Designing an antibody Fv against a CopG family transcriptional regulator

A binding site that mixes charged helical surface, exposed hydrocarbon and a chain terminus poses several chemical problems at once. Charges need partners to replace the water they lose, nonpolar side chains need a close-fitting cover, and backbone outside a helix needs hydrogen bonds. The target here, a CopG family transcriptional regulator from the TACK group, presented all three.

Target sequence: MQDSVTVSTKIPKQLKEKIKHLKIKPSKILRKALEDEVKRREIEELKQEINKLKPTFDKVSMDDIVKSIREDRGIH

Starting antibody Fv: VH: EVQLVESGGGLVQPGGSLKLSCAASGFIFYLYNIHWVRQASGKGLEWVGRIFSEDGGYATAYAASMRGRLTISRDDSKNTAFLQMNSLKSDDTAMYYCVISRFYRITQWGQGTLVTVSS VL: DIVMTQSPLSLSVTPGEPASISCRSSQSLPLSAGLAFLEWYLQKPGQSPQPLIYLNLLRNSGVPDRFSGSGSGTDFTLKIIRVEAEDAGTYYCMQAKQVPPTFGQGTRLEIK

Co-folded model of the target and the binder:
Amino acid sequence: MQDSVTVSTKIPKQLKEKIKHLKIKPSKILRKALEDEVKRREIEELKQEINKLKPTFDKVSMDDIVKSIREDRGIH
Amino acid sequence: EVQLVESGGGLVQPGGSLKLSCAASGFIFYLYNIHWVRQASGKGLEWVGRIFSEDGGYATAYAASMRGRLTISRDDSKNTAFLQMNSLKSDDTAMYYCVISRFYRITQWGQGTLVTVSS
Amino acid sequence: DIVMTQSPLSLSVTPGEPASISCRSSQSLPLSAGLAFLEWYLQKPGQSPQPLIYLNLLRNSGVPDRFSGSGSGTDFTLKIIRVEAEDAGTYYCMQAKQVPPTFGQGTRLEIK
């Protein structure tokens, strides 16, 4: 069984008309936006786990740590 | 509940081929990177390769010990990853694990499937 | 390839006592401020490995706080404050700095 669900929202009629005129594919855009928000929230969770080690880090280095973790090393 | 179930192992003669499958459930499979790791009896763990998610362009990497003999693929619509092994040798005998990673760590290992390469 | 060397290869511990497992890498695995590209796994008898520690210091979900990682550079340690019977098995470190990721040879922990 495929585990998928529909997520929907109401938009103004004028926005829908512009979406049609501009030939925008809303399903692809919405999926990507939700995926990006999930990733952003998961990074926030990682920051909270790292903050539990706060005595070993200063605040200035948190952004540098996250950036270094995000670098592609080809492993994960 | 996250599950990774490997299948397709068994007995094969040297020079033969096998295709292993990893069936996944309980998580958003297409967001995860997929690795294969093996463990020969009485020996440690050896990474054999991985395939990135779509976000990583499905890029693959392989261990040198398996040079030219492996292909890793995935079908995100079926929540399944695959390991095609060719030109199998007796020292490829091992338990093969499907392993997933996201956010800079391995998060789950499968149950393993046994591959035995013997005359 | 980065060679990972564990010591001891076998350890026998009385329940309630501490255990310490060392892992040394042939190259530095630094990230920042004690974090490192190092992971720890436990393989209980008859089971597949399970994640314990990632980035040297962070416990995976569900891992008891009696487990902790420490060290930096090339020298890393997994500590168990008070060993319990369920901790028996083989512990592996793994470097995640570069392809191919590589594992230590394993440390078997037995409970007396």

All structures, and all judgments of whether a mutation strengthened, weakened or preserved binding, were computed rather than measured. Residues are numbered sequentially along each chain, not by an antibody scheme. Each trial was compared with the parent, meaning the best design up to that point.

In the starting model, heavy-chain loops met the target's charged K32, E35, K39 and E42, while light-chain loops covered its hydrophobic I50, L53, F57, I65 and I69. Both chains gathered around the target's tail, R73 to H76.

1. With heavy-chain F103L, the modelled complex seemed about as tightly bound as the parent. The phenylalanine in CDR-H3 had rested against target K39 and E42, and leucine did the same, although light-chain L31 lost contact with target S68. The hydrocarbon stems of these charged residues apparently did not require an aromatic partner. The parent was retained.

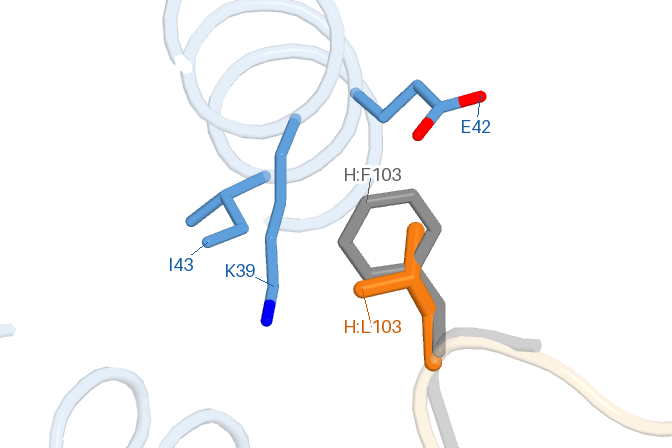
Heavy-chain F103L beside target K39, E42 and I43, with the old side chain gray, the new one orange and target residues blue. Dashes in these pictures mark polar contacts in a single prediction; the description keeps to bonds found in a majority of the models.

2. The light-chain L31I variant was assessed, and the prediction was favorable. In CDR-L1, leucine had touched target S68 and I69, whereas isoleucine kept only I69, so the contacts did not explain the gain. Isoleucine branches nearer the backbone and may have steadied the loop. This variant became the parent.

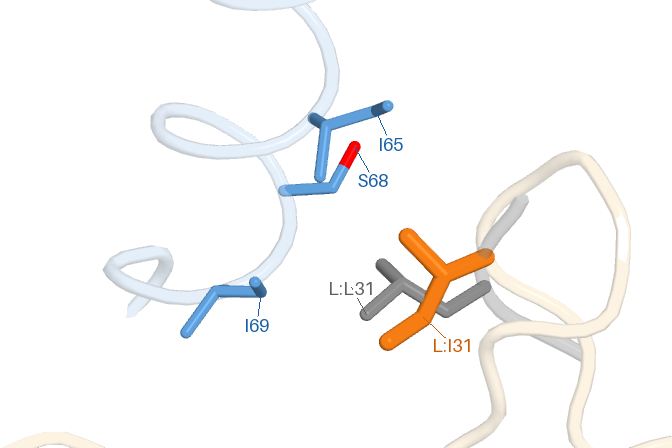
Light-chain L31I beside target I65, S68 and I69.

3. With heavy-chain Y30K/light-chain Q98Y in place, the binder was predicted to fall far short of the parent. Y30 in CDR-H1 had lain against target E35 and hydrogen-bonded to it, while Q98 in CDR-L3 had only grazed target R73 and I75. The variant could not be placed reliably on the target, leaving its contacts unknown. Either losing the first tyrosine or crowding the tail with the new one could have been responsible. Both mutations were discarded.

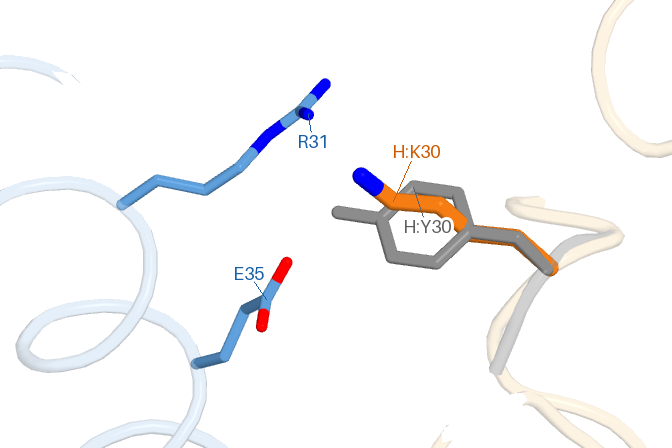
Heavy-chain Y30K, laid onto the parent's pose, with target R31 and E35.

4. In the case of light-chain L58F/A96I, predicted binding suffered greatly. L58 in CDR-L2 had fitted against target E49, I50 and L53, and the backbone of A96 in CDR-L3 had hydrogen-bonded to target R73. No dependable arrangement of the complex emerged. Both replacements added bulk, making crowding a plausible cause, but their effects could not be separated. Neither was kept.

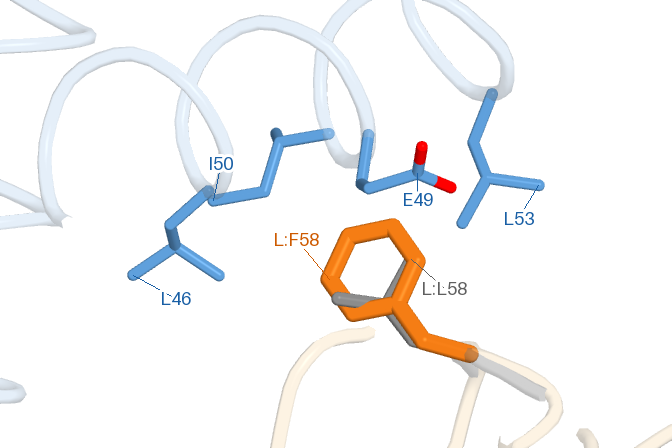
Light-chain L58F with target L46, E49, I50 and L53.

5. Swapping in heavy-chain R102H gave a design expected to bind much like the parent. The salt bridge from this CDR-H3 arginine to target E42 became a hydrogen bond from histidine. Neighboring heavy-chain F103 exchanged target E42 for I43 and R70, while heavy-chain N33 and Y104 lost contacts with target H76 and I69, respectively. A polar partner for E42 thus seemed sufficient without a full charge. The arginine stayed.

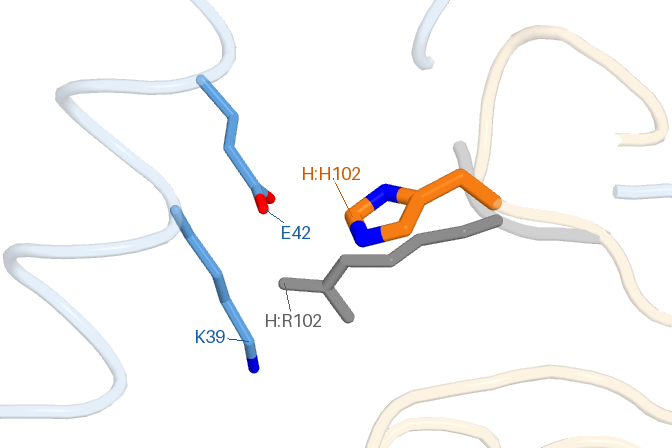
Heavy-chain R102H with target K39 and E42.

6. With heavy-chain F103L/I106V, the modelled complex seemed more tightly bound. Within CDR-H3, L103 preserved the contacts with target K39 and E42, V106 only brushed the target H76 that isoleucine had pressed against, and Y104 gained contact with target I43. The smaller side chains may have let the loop settle better. F103L alone had been neutral in an earlier parent, which suggested a role for I106V, but valine was never tested alone. Both mutations were carried forward.

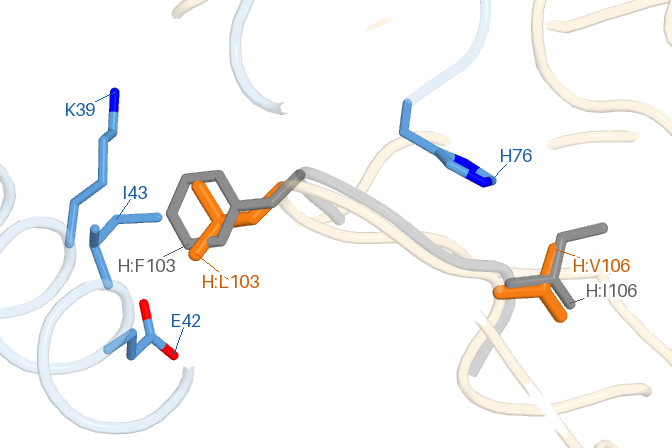
Heavy-chain F103L/I106V with target K39, E42, I43 and H76.

7. The light-chain L35S/F37M variant was assessed, and the computed verdict was strongly detrimental. In CDR-L1, L35 had covered target I50 and I65, and F37 had lain against target I69 and R73. The variant's position on the target was too uncertain to interpret. Serine would be a poor cover for two isoleucines, and flexible methionine lacks a ring's flat face, so either could have contributed. The parent was unchanged.

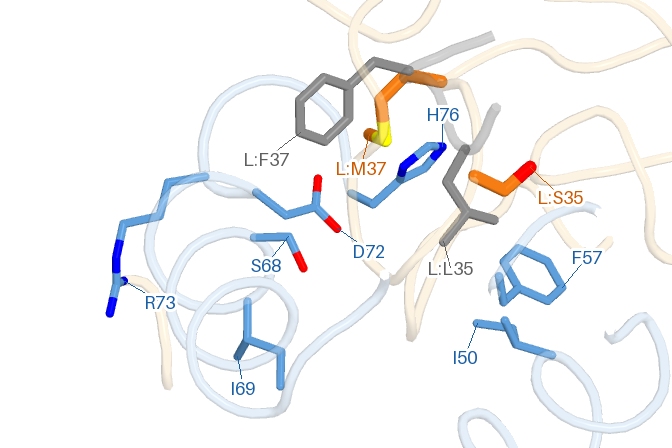
Light-chain L35S/F37M with target I50, F57, S68, I69, D72, R73 and H76.

8. With light-chain P101N in place, the binder was predicted to underperform the parent. This CDR-L3 position touched target I75 both before and after, but its surroundings shifted. Heavy-chain R50 and F52 lost their hold on target G74, and heavy-chain S101 moved its hydrogen bond from target H76 to the backbone of I75. Other new contacts with the tail evidently did not compensate. Proline, whose rigidity probably helped shape this pocket, was retained.

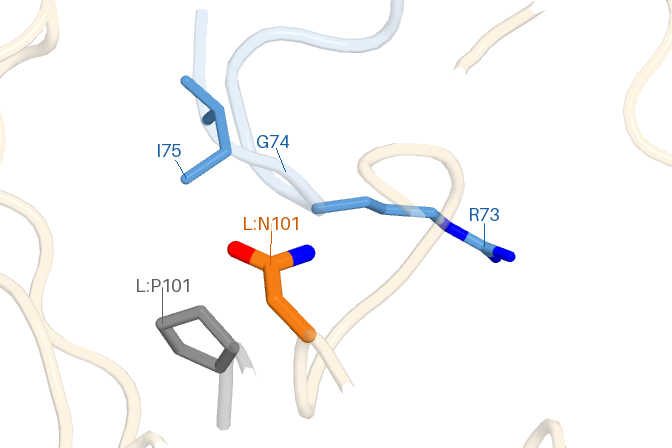
Light-chain P101N with target R73, G74 and I75.

9. As for heavy-chain F52Y/light-chain V99S, computed binding declined. F52 in CDR-H2 and V99 in CDR-L3 had both rested on target G74. Afterward, tyrosine merely skimmed target H76, serine found no lasting partner, and heavy-chain R50 lost its hydrogen bond to the G74 backbone. Glycine lets neighbors approach its backbone closely, and either new hydroxyl might have disturbed that fit. The pair was dropped.

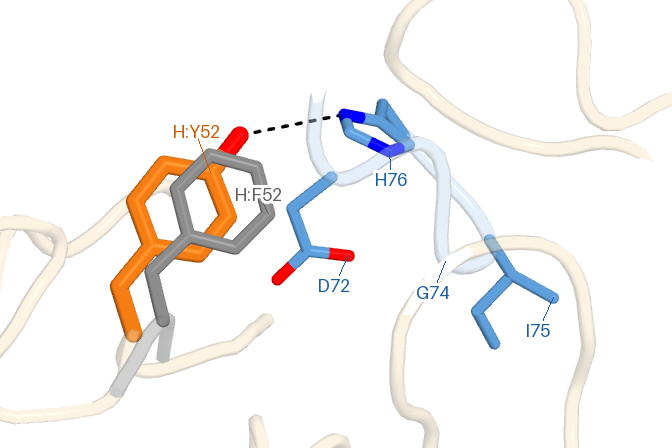
Heavy-chain F52Y with target D72, G74, I75 and H76.

10. Swapping in light-chain F37W left predicted binding about level with the parent. Tryptophan kept phenylalanine's contacts with target I69 and R73, reached S68 and H76, and hydrogen-bonded to S68. However, light-chain I31 and L55 both left target I69, for S68 and L46 respectively. The larger ring's gains may have been offset by this rearrangement of its neighbors. The mutation was not adopted in this trial.

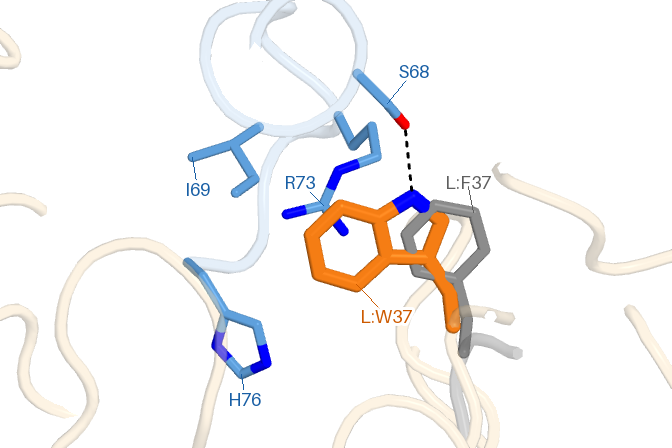
Light-chain F37W with target S68, I69, R73 and H76.

11. With light-chain I31S, the modelled complex seemed more loosely bound. Isoleucine had leaned on target I69, whereas serine made no consistent contact. Heavy-chain N33 and F52 also lost contacts with the target's tail, though new ones formed elsewhere with target L46 and V66. A small polar side chain was probably a poor match for this nonpolar helix face, and isoleucine remained.

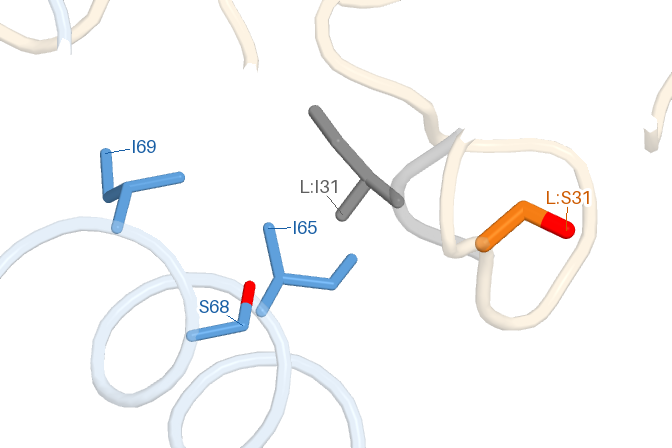
Light-chain I31S with target I65, S68 and I69.

12. The light-chain I31V/L55Y variant was assessed, and the prediction was unfavorable. Both original residues had touched target I69. The shorter valine only grazed target D64, I65 and S68, while the tyrosine in CDR-L2 hydrogen-bonded to S68. Heavy-chain L103 picked up target I69, but light-chain S32 left target I65 for a hydrogen bond to the backbone of S61. Trading nonpolar packing for polar contacts may have been costly, although neither mutation could be blamed alone. Both were set aside.

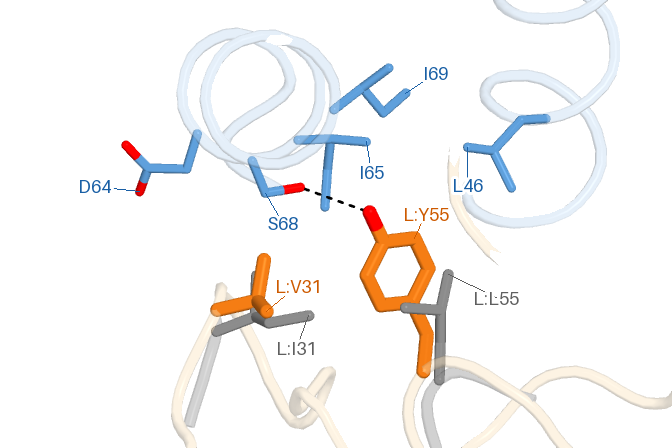
Light-chain I31V/L55Y with target L46, D64, I65, S68 and I69.

13. With heavy-chain F52R/light-chain F37W in place, the binder was predicted to outbind the parent. At position 52, phenylalanine's contact with target G74 gave way to a salt bridge from arginine to target D72. Tryptophan again spanned target S68, I69, R73 and H76, and heavy-chain N33 and S101 gained hydrogen bonds to the backbone of target I75. The gain came despite heavy-chain E54 approaching the like-charged target E35. Because F37W alone had been neutral in this same parent, adding F52R made the difference, probably through charge pairing, though it may have needed the tryptophan. Both mutations entered the parent.

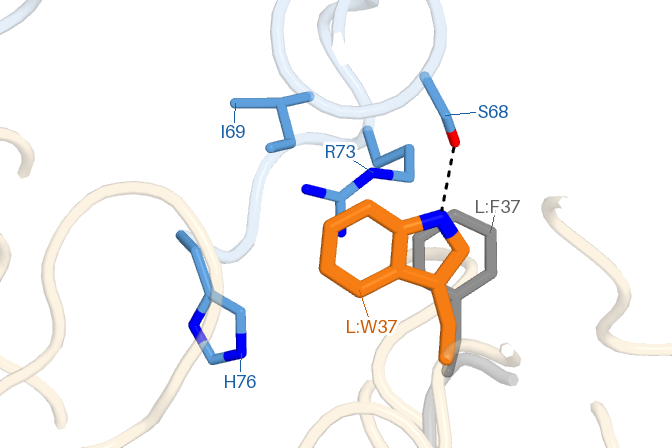
Light-chain F37W beside target S68, I69, R73 and H76.

14. In the case of heavy-chain S101T/R105L, predicted binding fell sharply. In CDR-H3, S101 had hydrogen-bonded to target H76 and the backbone of I75, whereas threonine still touched H76 but made neither bond. R105 had only brushed target H76, and leucine had no stable contact. The salt bridge from heavy-chain R52 to target D72 also disappeared. Threonine's extra methyl may have displaced the tail, or losing arginine may have altered the loop. Neither mutation was kept.

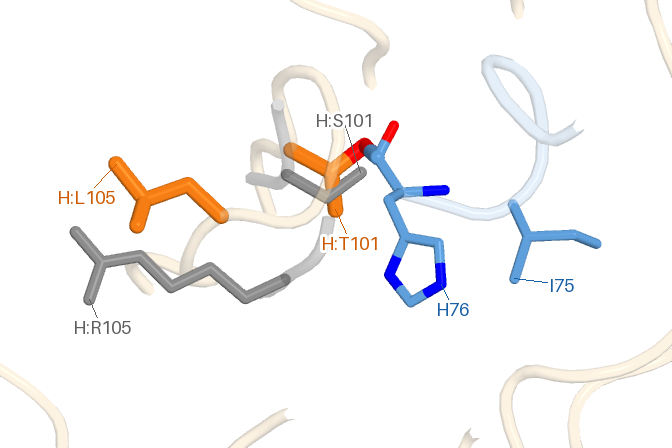
Heavy-chain S101T/R105L with target I75 and H76.

15. Swapping in light-chain L55S produced a far weaker predicted binder. Leucine had rested on target L46, and serine held no target residue steadily. Heavy-chain N33 and H35 also lost their hydrogen bonds to the backbone of the target's tail, although heavy-chain R52 gained contact with target H76. Removing one hydrophobic support therefore seemed to shift the target across both chains. The parent was retained.

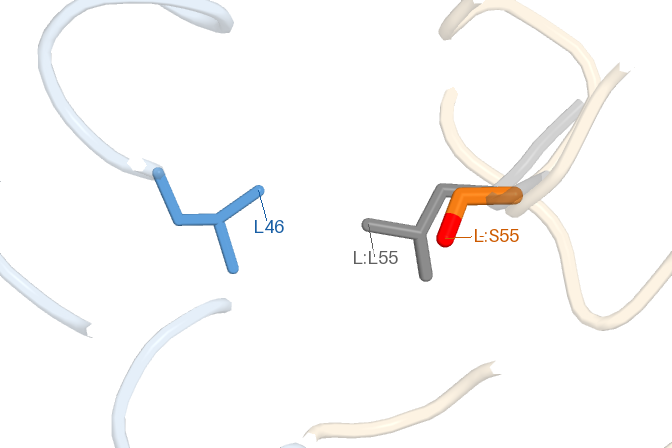
Light-chain L55S with target L46.

The best design overall came from trial 13 and carried heavy-chain F52R/F103L/I106V and light-chain L31I/F37W. It was predicted to bind far better than the starting design, and its interface was modelled with moderate confidence.

Final sequence: VH: EVQLVESGGGLVQPGGSLKLSCAASGFIFYLYNIHWVRQASGKGLEWVGRIRSEDGGYATAYAASMRGRLTISRDDSKNTAFLQMNSLKSDDTAMYYCVISRLYRVTQWGQGTLVTVSS VL: DIVMTQSPLSLSVTPGEPASISCRSSQSLPISAGLAWLEWYLQKPGQSPQPLIYLNLLRNSGVPDRFSGSGSGTDFTLKIIRVEAEDAGTYYCMQAKQVPPTFGQGTRLEIK

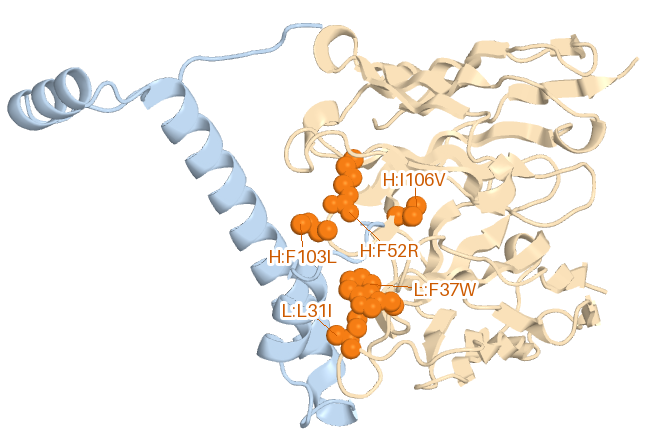
The whole final complex, with the target pale blue, the binder pale orange and side chains that differ from the start shown as orange spheres.

At the target's tail, the predictions favored a close-fitting pocket rich in hydrogen bonds. These came from heavy-chain N33, H35, R50 and S101, together with light-chain E39 and the backbone of A96. Light-chain V99 and P101 supplied nonpolar walls, with proline preferred to asparagine. Arginine at heavy-chain 52, paired with target D72, was favored in the company of tryptophan at light-chain 37.

Along the hydrophobic helical surface, the predictions favored aliphatic light-chain residues. The evidence was clearest for isoleucine at 31 and leucine at 55, since the leucines at 35 and 58 were changed only in pairs of mutations. The target's charged helix was met by heavy-chain Y30, E54 and D55, and by two more tolerant heavy-chain positions: 102 accepted arginine or histidine, and 103 phenylalanine or leucine.

The predictions argued most directly against putting serine in place of the hydrophobic contacts. Less certainly, because the mutations came in pairs, they also discouraged losing heavy-chain Y30 or adding bulk at heavy-chain 101 and light-chain 55, 58, 96 and 98.